Researcher: The target is small ribosomal subunit protein bS20 from Myxococcia: MAHHKQAEKRNRQSQRRALRNKSVRTGVRTAIKKLRQALARAKPEEVQGLLRQAIRMLDRAHSKGVLTRRAASRRISQVARAAAAATRAKS

The starting nanobody is: QVQLQESGGGLVQAGGSLRLSCKASGIIYSISMVTWYRQAPGKERELVALIHRHIDPITVDSVKGRFTISRDNVQNTVYLEMNNLKPEDTAVYYCNAEDRFSDKGYWGQGTQVTVSS

Predicted structure:
């Protein structure tokens, strides 16, 4: 019985960690999606704020162990380059 | 808390060069990204260049080949080297620093760059 209760405690802790990691991944995915939508709609005024948010979420995903350093850096470079190419708009 | 101070602005003839500095002080080890923006009168602030600790520096297409962003970690300063300046580069230039641990960004006061024809 003692081993069962410890296993149940570990299961609850593992479930909470998995939910946190899923939330972090969802937050990253949402931030990148919003940025890509702004870029596709040619709304350059929104791009600067959305870029900062995407990079912040990617940095946090790495800090929380959800992404490797290499994966986060690759995505940060990709979103930054896309935004830089789009920000010379006539507004 | 982080304080940013821009300097290096001024009046320059078209074709000339300036180097802007963004010196950071305070609790700076958490800064992950520094960005240069500019704002011309009557216009929205626009991205010019960024430097992030883990990627190659990025400049926007309108200044590509003319502006270079770099960092000096000993002086805690980010530079924007501007060459072949044009009248359309006239603006107040601001630096912004992002903190990787909080939702706070920090802004400097701005430095004026004026390019005469």
């Amino acid at each position: 019985m003692a081993h069962h209760k410890q296993a149940e405690k570990r299961n609850r802790q593992s479930q909470r960690r998995a939910l946190r990691n899923k939330s972090v991944r969802t937050g990253v995915r949402t931030a990148i999606k919003k940025l890509r939508q702004a870029l596709a709609r040619a709304k350059p005024e929104e791009v600067q704020g959305l870029l900062r948010q995407a990079i912040r979420m990617l940095d946090r995903a790495h800090s929380k162990g959800v992404l490797t350093r290499r994966a986060a850096s690759r995505r940060i470079s990709q979103v930054a380059r896309a935004a830089a190419a789009a920000t010379r708009a006539k507004s | 808390q982080v304080q940013l101070q821009e300097s290096g602005g001024g009046l320059v003839q078209a074709g000339g060069s300036l180097r802007l500095s963004c010196k950071a002080s305070g609790i700076i080890y958490s800064i992950s990204m520094v960005t240069w923006y500019r704002q011309a009168p009557g216009k929205e602030r626009e991205l010019v260049a960024l430097i992030h600790r883990h990627i190659d520096p990025i400049t926007v297409d309108s200044v590509k080949g003319r502006f270079t962003i770099s960092r000096d970690n000993v002086q805690n300063t980010v530079y924007l080297e501007m060459n072949n300046l044009k009248p359309e580069d006239t603006a107040v230039y601001y630096c912004n620093a992002e903190d990787r641990f909080s939702d706070k960004g920090y802004w400097g006061q701005g430095t004026q760059v004026t390019v005469s024809s």

Modeller: Every structure and change in binding described here is predicted, not measured.

Researcher: Numbering each chain sequentially, is binding lower or higher after E98Y in the binder's CDR3?

Modeller: Much lower, by prediction. E98 lies against target R52 and forms salt bridges with target R52 and R56. Tyrosine replaces that charge with a bulky ring, and either change may hurt, but the mutant has no reliable pose to inspect.

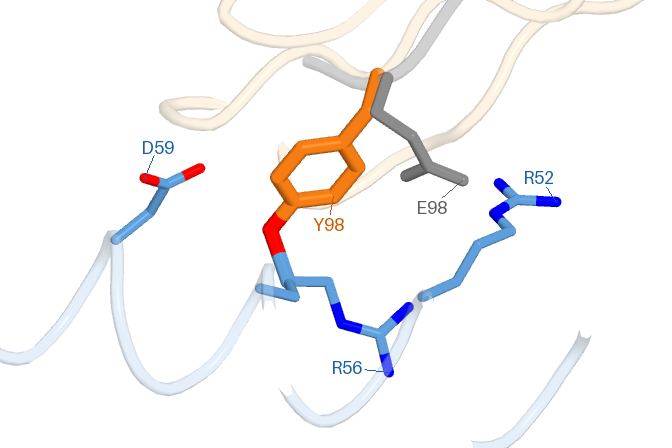
E98Y is shown with the old side chain gray, the new one orange, and target R52, R56 and D59 blue. Throughout, dashed lines are the polar contacts of just the one model drawn; the description keeps to bonds found in a majority of the models.

Researcher: Should I expect H52N, I55Y, I58H and E98Y together to leave binding intact, or change it?

Modeller: Expect a change, much for the worse. In CDR2, binder H52 hydrogen-bonds to target D59, while the binder's two isoleucines cover the target helix from S73 to R81. The mutant cannot be placed with confidence, and since E98Y is damaging alone, the CDR2 substitutions cannot be judged.

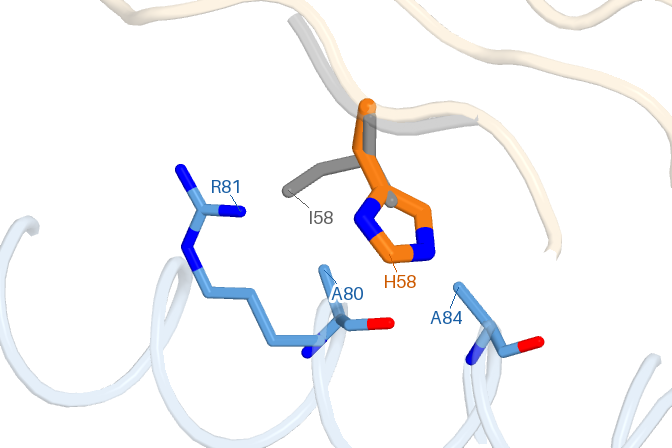
I58H is laid onto the earlier pose beside target A80, R81 and A84.

Researcher: Predict the direction in which L50E, R53L, I55E and D103E shift affinity.

Modeller: Downward; predicted affinity drops sharply, and no dependable complex emerges. Binder I55 packs against target S73, I76 and S77, and binder L50 grazes target L51 and A80. Burying carboxylates there is plausibly costly, even on so basic a target, though D103E could also disturb a salt bridge to target R60.

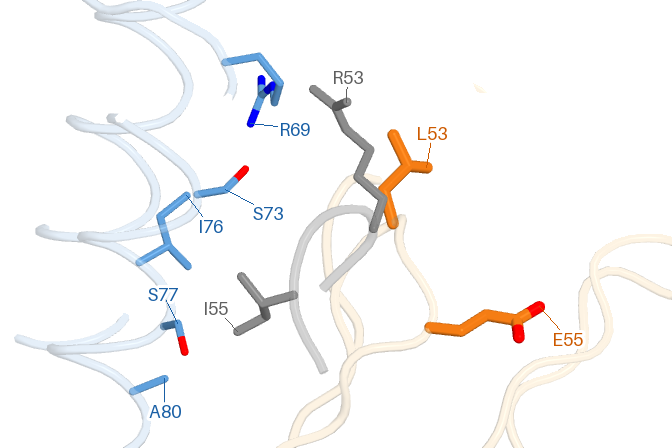
I55E and R53L are laid onto the earlier pose near target R69, S73, I76 and S77.

Researcher: Could H54K in CDR2 boost binding?

Modeller: Yes, it is predicted to. H54 only brushes target R69 and S73. The longer, charged lysine makes a salt bridge with target D59 and lies along target H62, R69, A72, S73 and I76, while backbone hydrogen bonds form to target S73 and R69. These gains apparently outweigh the nearby positive charge of R69. This mutant becomes the parent sequence.

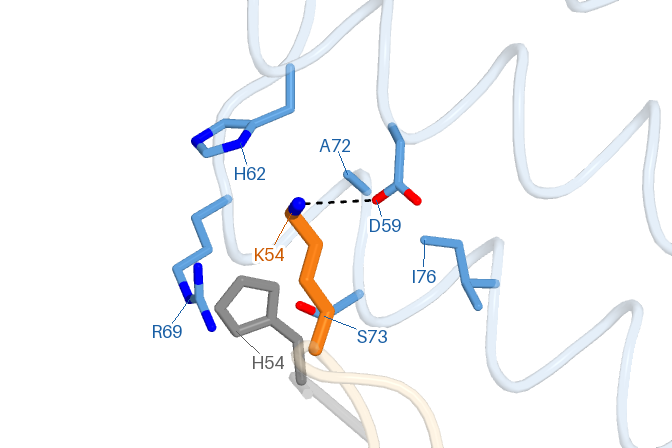
H54K is shown among target D59, H62, R69, A72, S73 and I76.

Researcher: True or false: with E98L, the binder no longer binds as well as the parent sequence.

Modeller: False; it is predicted to bind better. The salt bridge to target R56 goes, but leucine packs against target R52, I55 and R56, probably because arginine stems and an isoleucine offer a nonpolar surface. Elsewhere, a little packing is lost, while binder S32 gains a hydrogen bond to target D59 and binder L50 meets target A80. E98L joins H54K in the parent sequence.

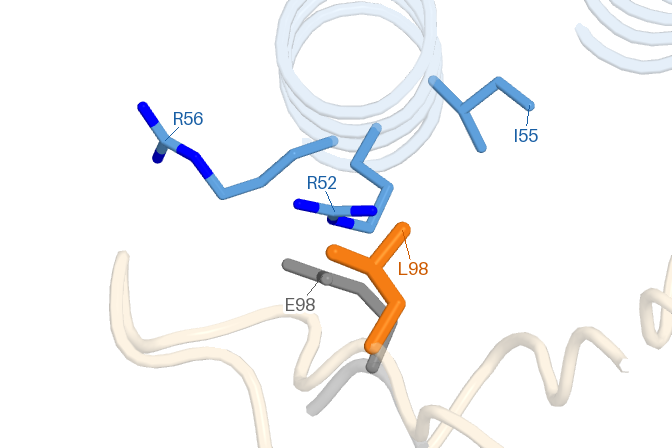
E98L is shown beside target R52, I55 and R56.

Researcher: Is the mutant with S32T, L50M, K54R and L98F going to bind worse?

Modeller: Yes, far worse in the prediction, with no trustworthy pose. The substitutions look conservative, but each alters a contact: binder S32 and K54 with target D59, binder L50 with target A80, and binder L98 with the patch around target I55. Bigger or longer side chains may crowd these sites, though none can be singled out.

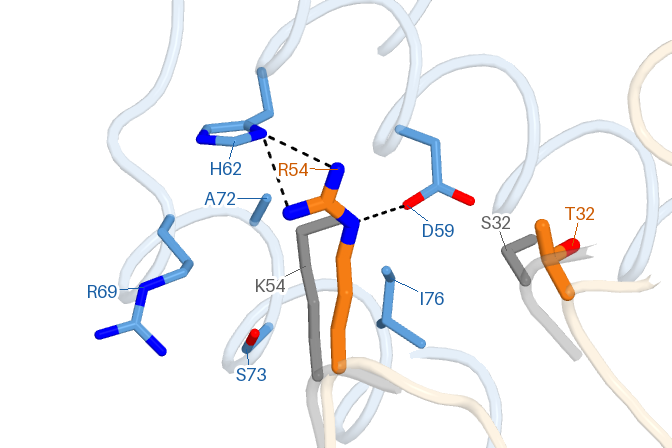
K54R and S32T are shown with target D59, H62, R69 and S73.

Researcher: Is binding lower or higher after L50R?

Modeller: Predicted binding is far lower. This CDR2 leucine rests on target A80, whose methyl group offers nothing to a charge. Arginine is probably too long and polar there, although the mutant's placement is uncertain.

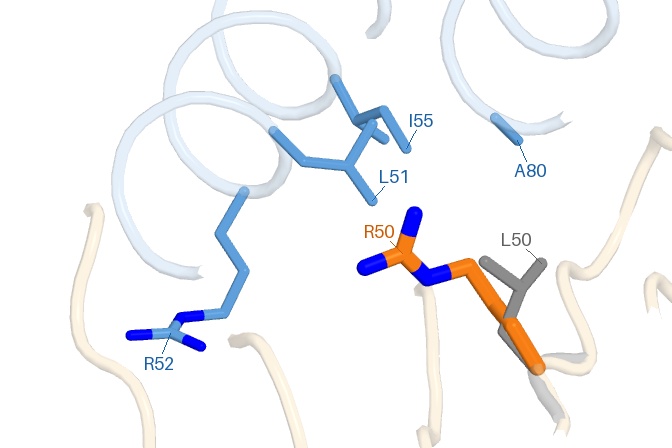
L50R is laid onto the earlier pose near target L51, R52, I55 and A80.

Researcher: Should I expect S32D, R53N, I55L and L98Y to leave binding intact?

Modeller: No, expect a large loss, with no convincing complex. S32D puts an acid where serine hydrogen-bonds to the acidic target D59, and L98Y brings back a tyrosine that already fared badly. Both are suspects, and they obscure any effect of the two CDR2 substitutions.

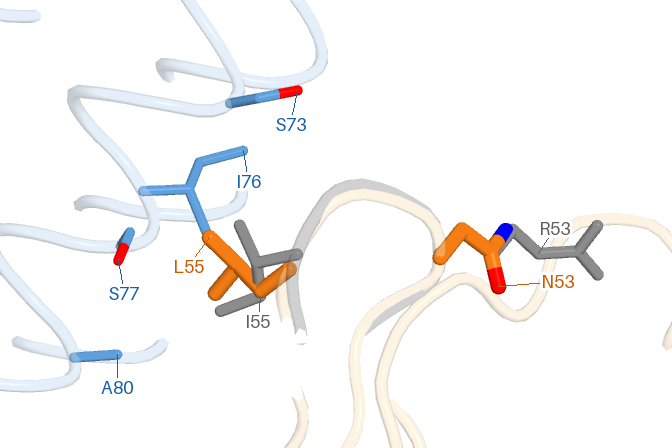
I55L and R53N are laid onto the earlier pose by target S73, I76, S77 and A80.

Researcher: Which way do K54T, N96R, L98H and D103T shift affinity?

Modeller: Steeply downward, by prediction, and the pose is unresolved. The threonines remove the charges that pair binder K54 with target D59 and binder D103 with target R56. Histidine makes the leucine site more polar, and N96R adds positive charge near target R52. Any of these could contribute.

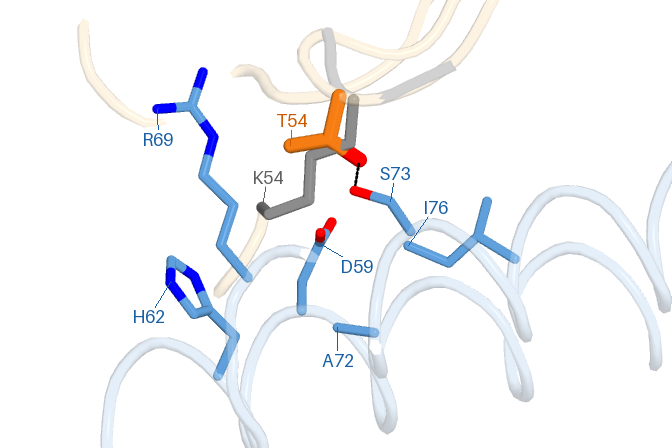
K54T is shown with target D59, H62, R69 and S73.

Researcher: Could S32K in CDR1 boost binding?

Modeller: No, it is expected to reduce binding greatly. Lysine might seem a natural partner for target D59, but the small serine already hydrogen-bonds to it, and binder K54 already pairs with its charge. Another lysine may not fit, though there is no reliable structure to confirm that.

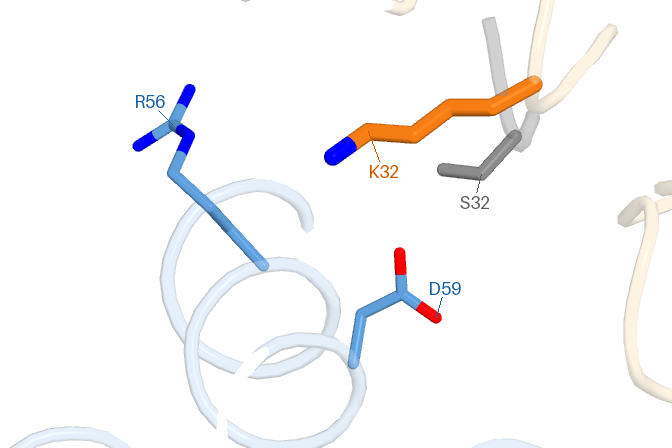
S32K is shown near target R56 and D59.

Researcher: True or false: with L98D, the binder no longer binds as well as the parent sequence.

Modeller: True, modelled binding is much weaker. Aspartate forms a salt bridge with target R52 but gives up leucine's packing on target I55 and R56. Binder S32 and R100 also lose their contacts with target D59. The new charge pair and the gains elsewhere seem insufficient to compensate.

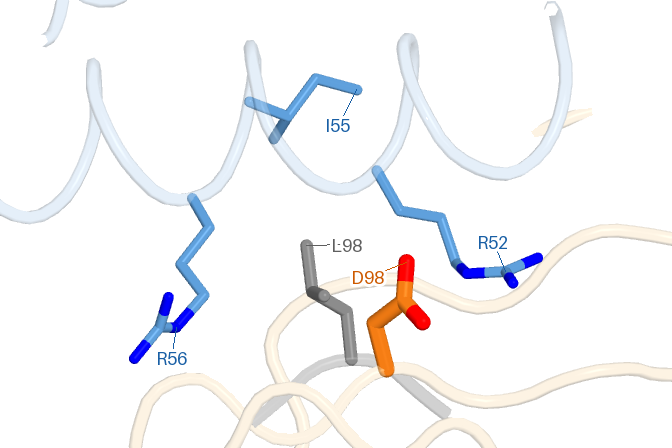
L98D is shown beside target R52, I55 and R56.

Researcher: Is the K104R mutant going to bind worse?

Modeller: Yes, it is predicted to. Neither side chain at this CDR3 position keeps a steady contact with the target, so the contacts do not explain the loss.

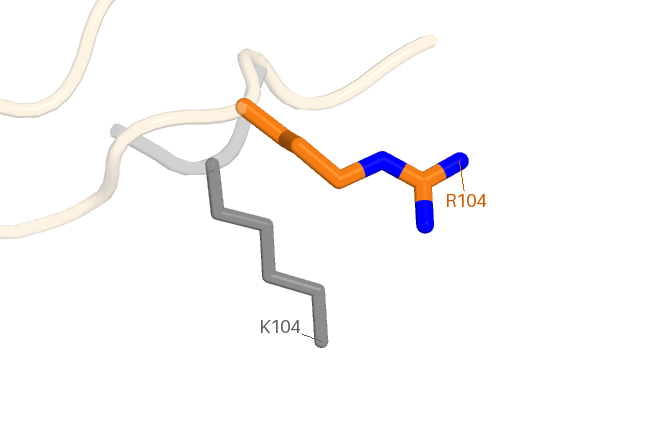
K104R is shown with no target residue close enough to draw.

Researcher: Is binding lower or higher after I58V?

Modeller: Neither; predicted binding is essentially the same. Valine keeps this CDR2 position against target A80 and R81, so isoleucine's extra carbon seems dispensable. The parent sequence keeps I58.

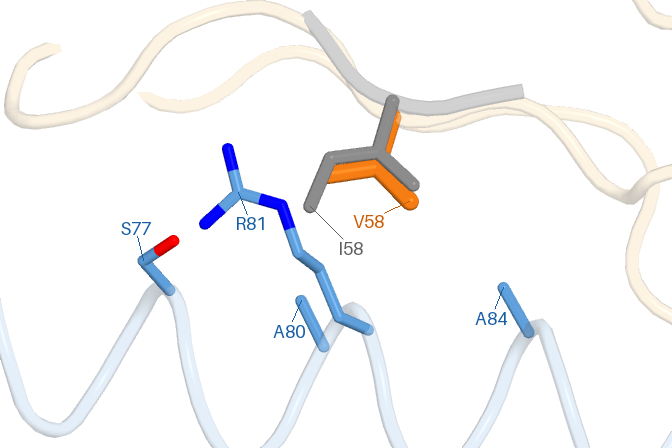
I58V is shown with target S77, A80, R81 and A84.

Researcher: Should I expect R100H in CDR3 to leave binding intact, or change it?

Modeller: Expect a change for the worse. Histidine still touches target D59, and a backbone hydrogen bond to target R56 appears, so the contacts give no clear reason. Losing positive charge near D59 is one possibility.

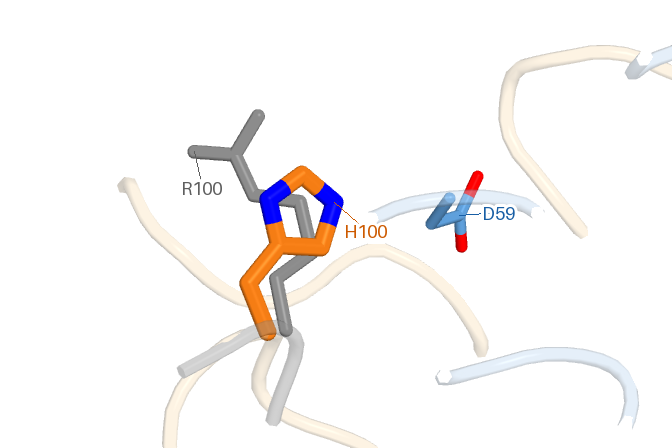
R100H is shown beside target D59.

Researcher: Predict the direction in which I55F, I58V, L98D and G105N shift affinity.

Modeller: Upward; predicted affinity rises, and the pose shifts. Where binder I55 touches target S73, I76 and S77, the broader phenylalanine spreads over target D59, H62, R69, A72, S73 and I76. Binder V58 moves to target S77. Binder D98 forms a salt bridge with target R52, and binder N105 packs against that same arginine. Framework E46 gains a salt bridge to target R88, although binder R38 also nears that positive charge and binder S32 and Y37 lose hydrogen bonds.

Researcher: How does that square with L98D alone?

Modeller: The shifted pose may suit aspartate better, or the other substitutions may cover its cost. The ring is a tempting explanation, but no mutant isolates it. All four substitutions enter the parent sequence.

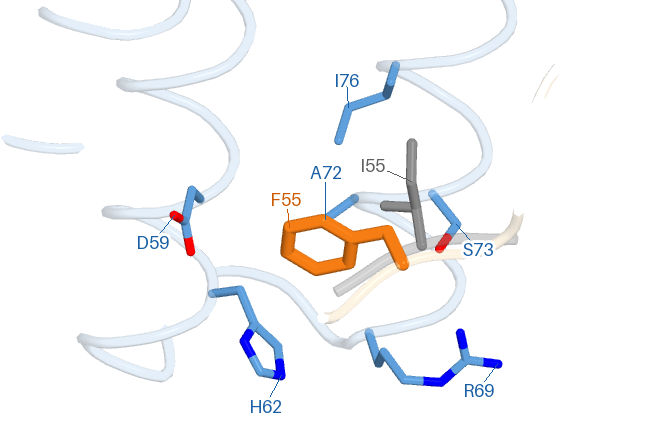
I55F is shown with the old binder laid onto the new pose, among target D59, H62, R69, A72, S73 and I76.

Researcher: Could L50F, F55D, N96D and D103N boost binding?

Modeller: No, computed binding falls heavily, and no pose is credible. F55D swaps the broadly packed ring for a small charged group, near the like charge of target D59. That is a plausible cause, but the others may contribute, including a bulkier residue 50 near target I55, I76 and A80.

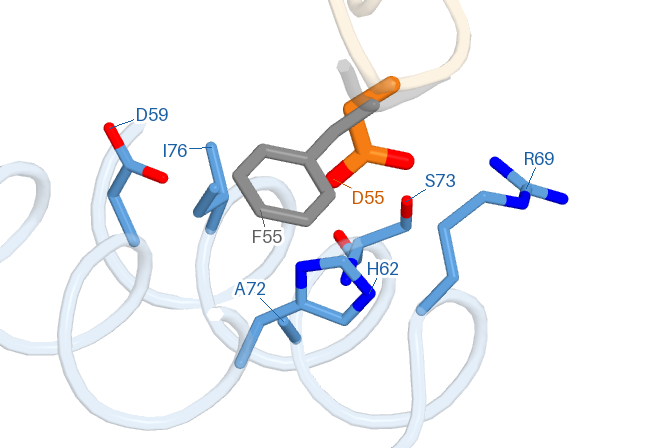
F55D is laid onto the earlier pose among target D59, H62, R69 and I76.

Researcher: True or false: with M33L in CDR1, the binder no longer binds as well as the parent sequence.

Modeller: False; it is predicted to bind about as well. Both side chains lie against target I55, suggesting that either nonpolar shape serves. Binder H52 gains a hydrogen bond to target D59 without evident benefit, and M33 stays.

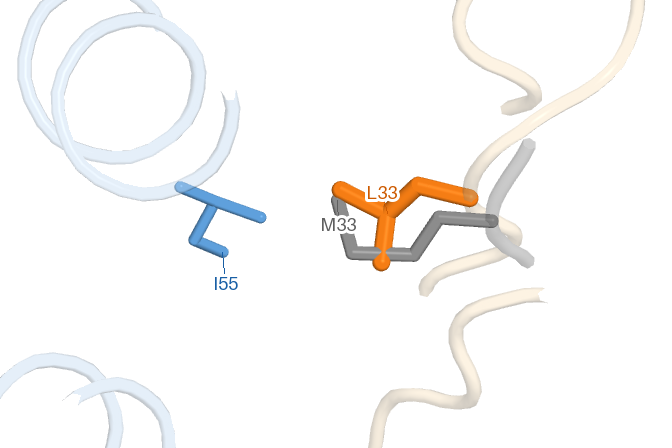
M33L is shown against target I55.

Researcher: Is the D103Y mutant going to bind worse?

Modeller: No, about equally, by prediction. The backbone hydrogen bond to target R52 survives. Tyrosine adds packing against target R56, while binder S102 loses its backbone hydrogen bond to that residue, so the changes may offset each other. The parent sequence keeps D103.

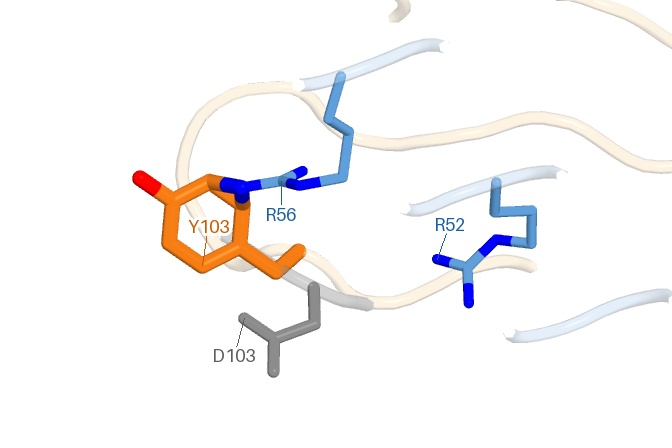
D103Y is shown with target R52 and R56.

Researcher: Is binding lower or higher after K54N, F55I, D56N and D103S?

Modeller: Much lower, in the prediction. Binder N54 hydrogen-bonds to target R69 but lacks lysine's salt bridge to target D59, and isoleucine covers less surface than the ring. D56N loses a salt bridge to target R69, binder S103 only skims target R56, and the framework bridge to target R88 disappears. Weakening the CDR2 contacts probably matters, though the loss cannot be divided among the substitutions.

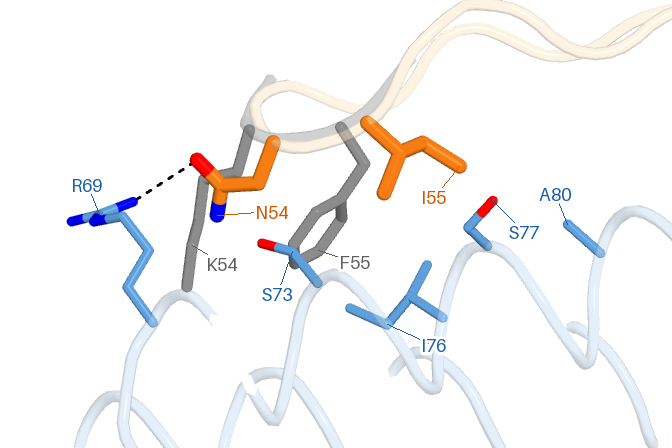
F55I and K54N are shown with the old binder laid onto the new pose, near target R69, S73, I76 and S77.

Researcher: Which design is best overall?

Modeller: The one carrying H54K, I55F, I58V, E98D and G105N relative to the start. It is predicted to bind far better than the starting nanobody, with a confidently modelled interface: QVQLQESGGGLVQAGGSLRLSCKASGIIYSISMVTWYRQAPGKERELVALIHRKFDPVTVDSVKGRFTISRDNVQNTVYLEMNNLKPEDTAVYYCNADDRFSDKNYWGQGTQVTVSS

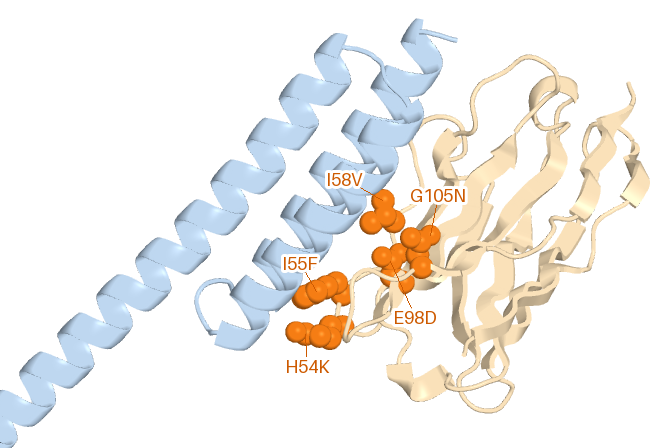
The final complex is shown with the target pale blue, the binder pale orange and the side chains that differ from the start as orange spheres.

Researcher: What does this target want from a binder?

Modeller: The predictions favor a CDR2 that combines charge pairing with broad packing: lysine at binder position 54 for target D59, phenylalanine at 55 across the surface from target H62 to I76, and aspartate at 56 for target R69. Of these, only the lysine is supported by a single substitution. Moderate nonpolar side chains suit binder positions 33, 50 and 58, and framework acids E46 and D61 pair with target R88 and R81.

CDR3 engages target R52 and R56, partly through backbone hydrogen bonds. At binder position 98, leucine is favored in the earlier pose, and aspartate only alongside the substitutions that come with the shifted pose. The predictions argue against tyrosine at 98, arginine at 50 and lysine in place of the small S32, and less strongly against R100H and K104R. Mutants with an acid at binder position 55 also fare badly, though always with other changes present. Despite the target's many arginines, an added salt bridge is not favored automatically when it costs nonpolar packing.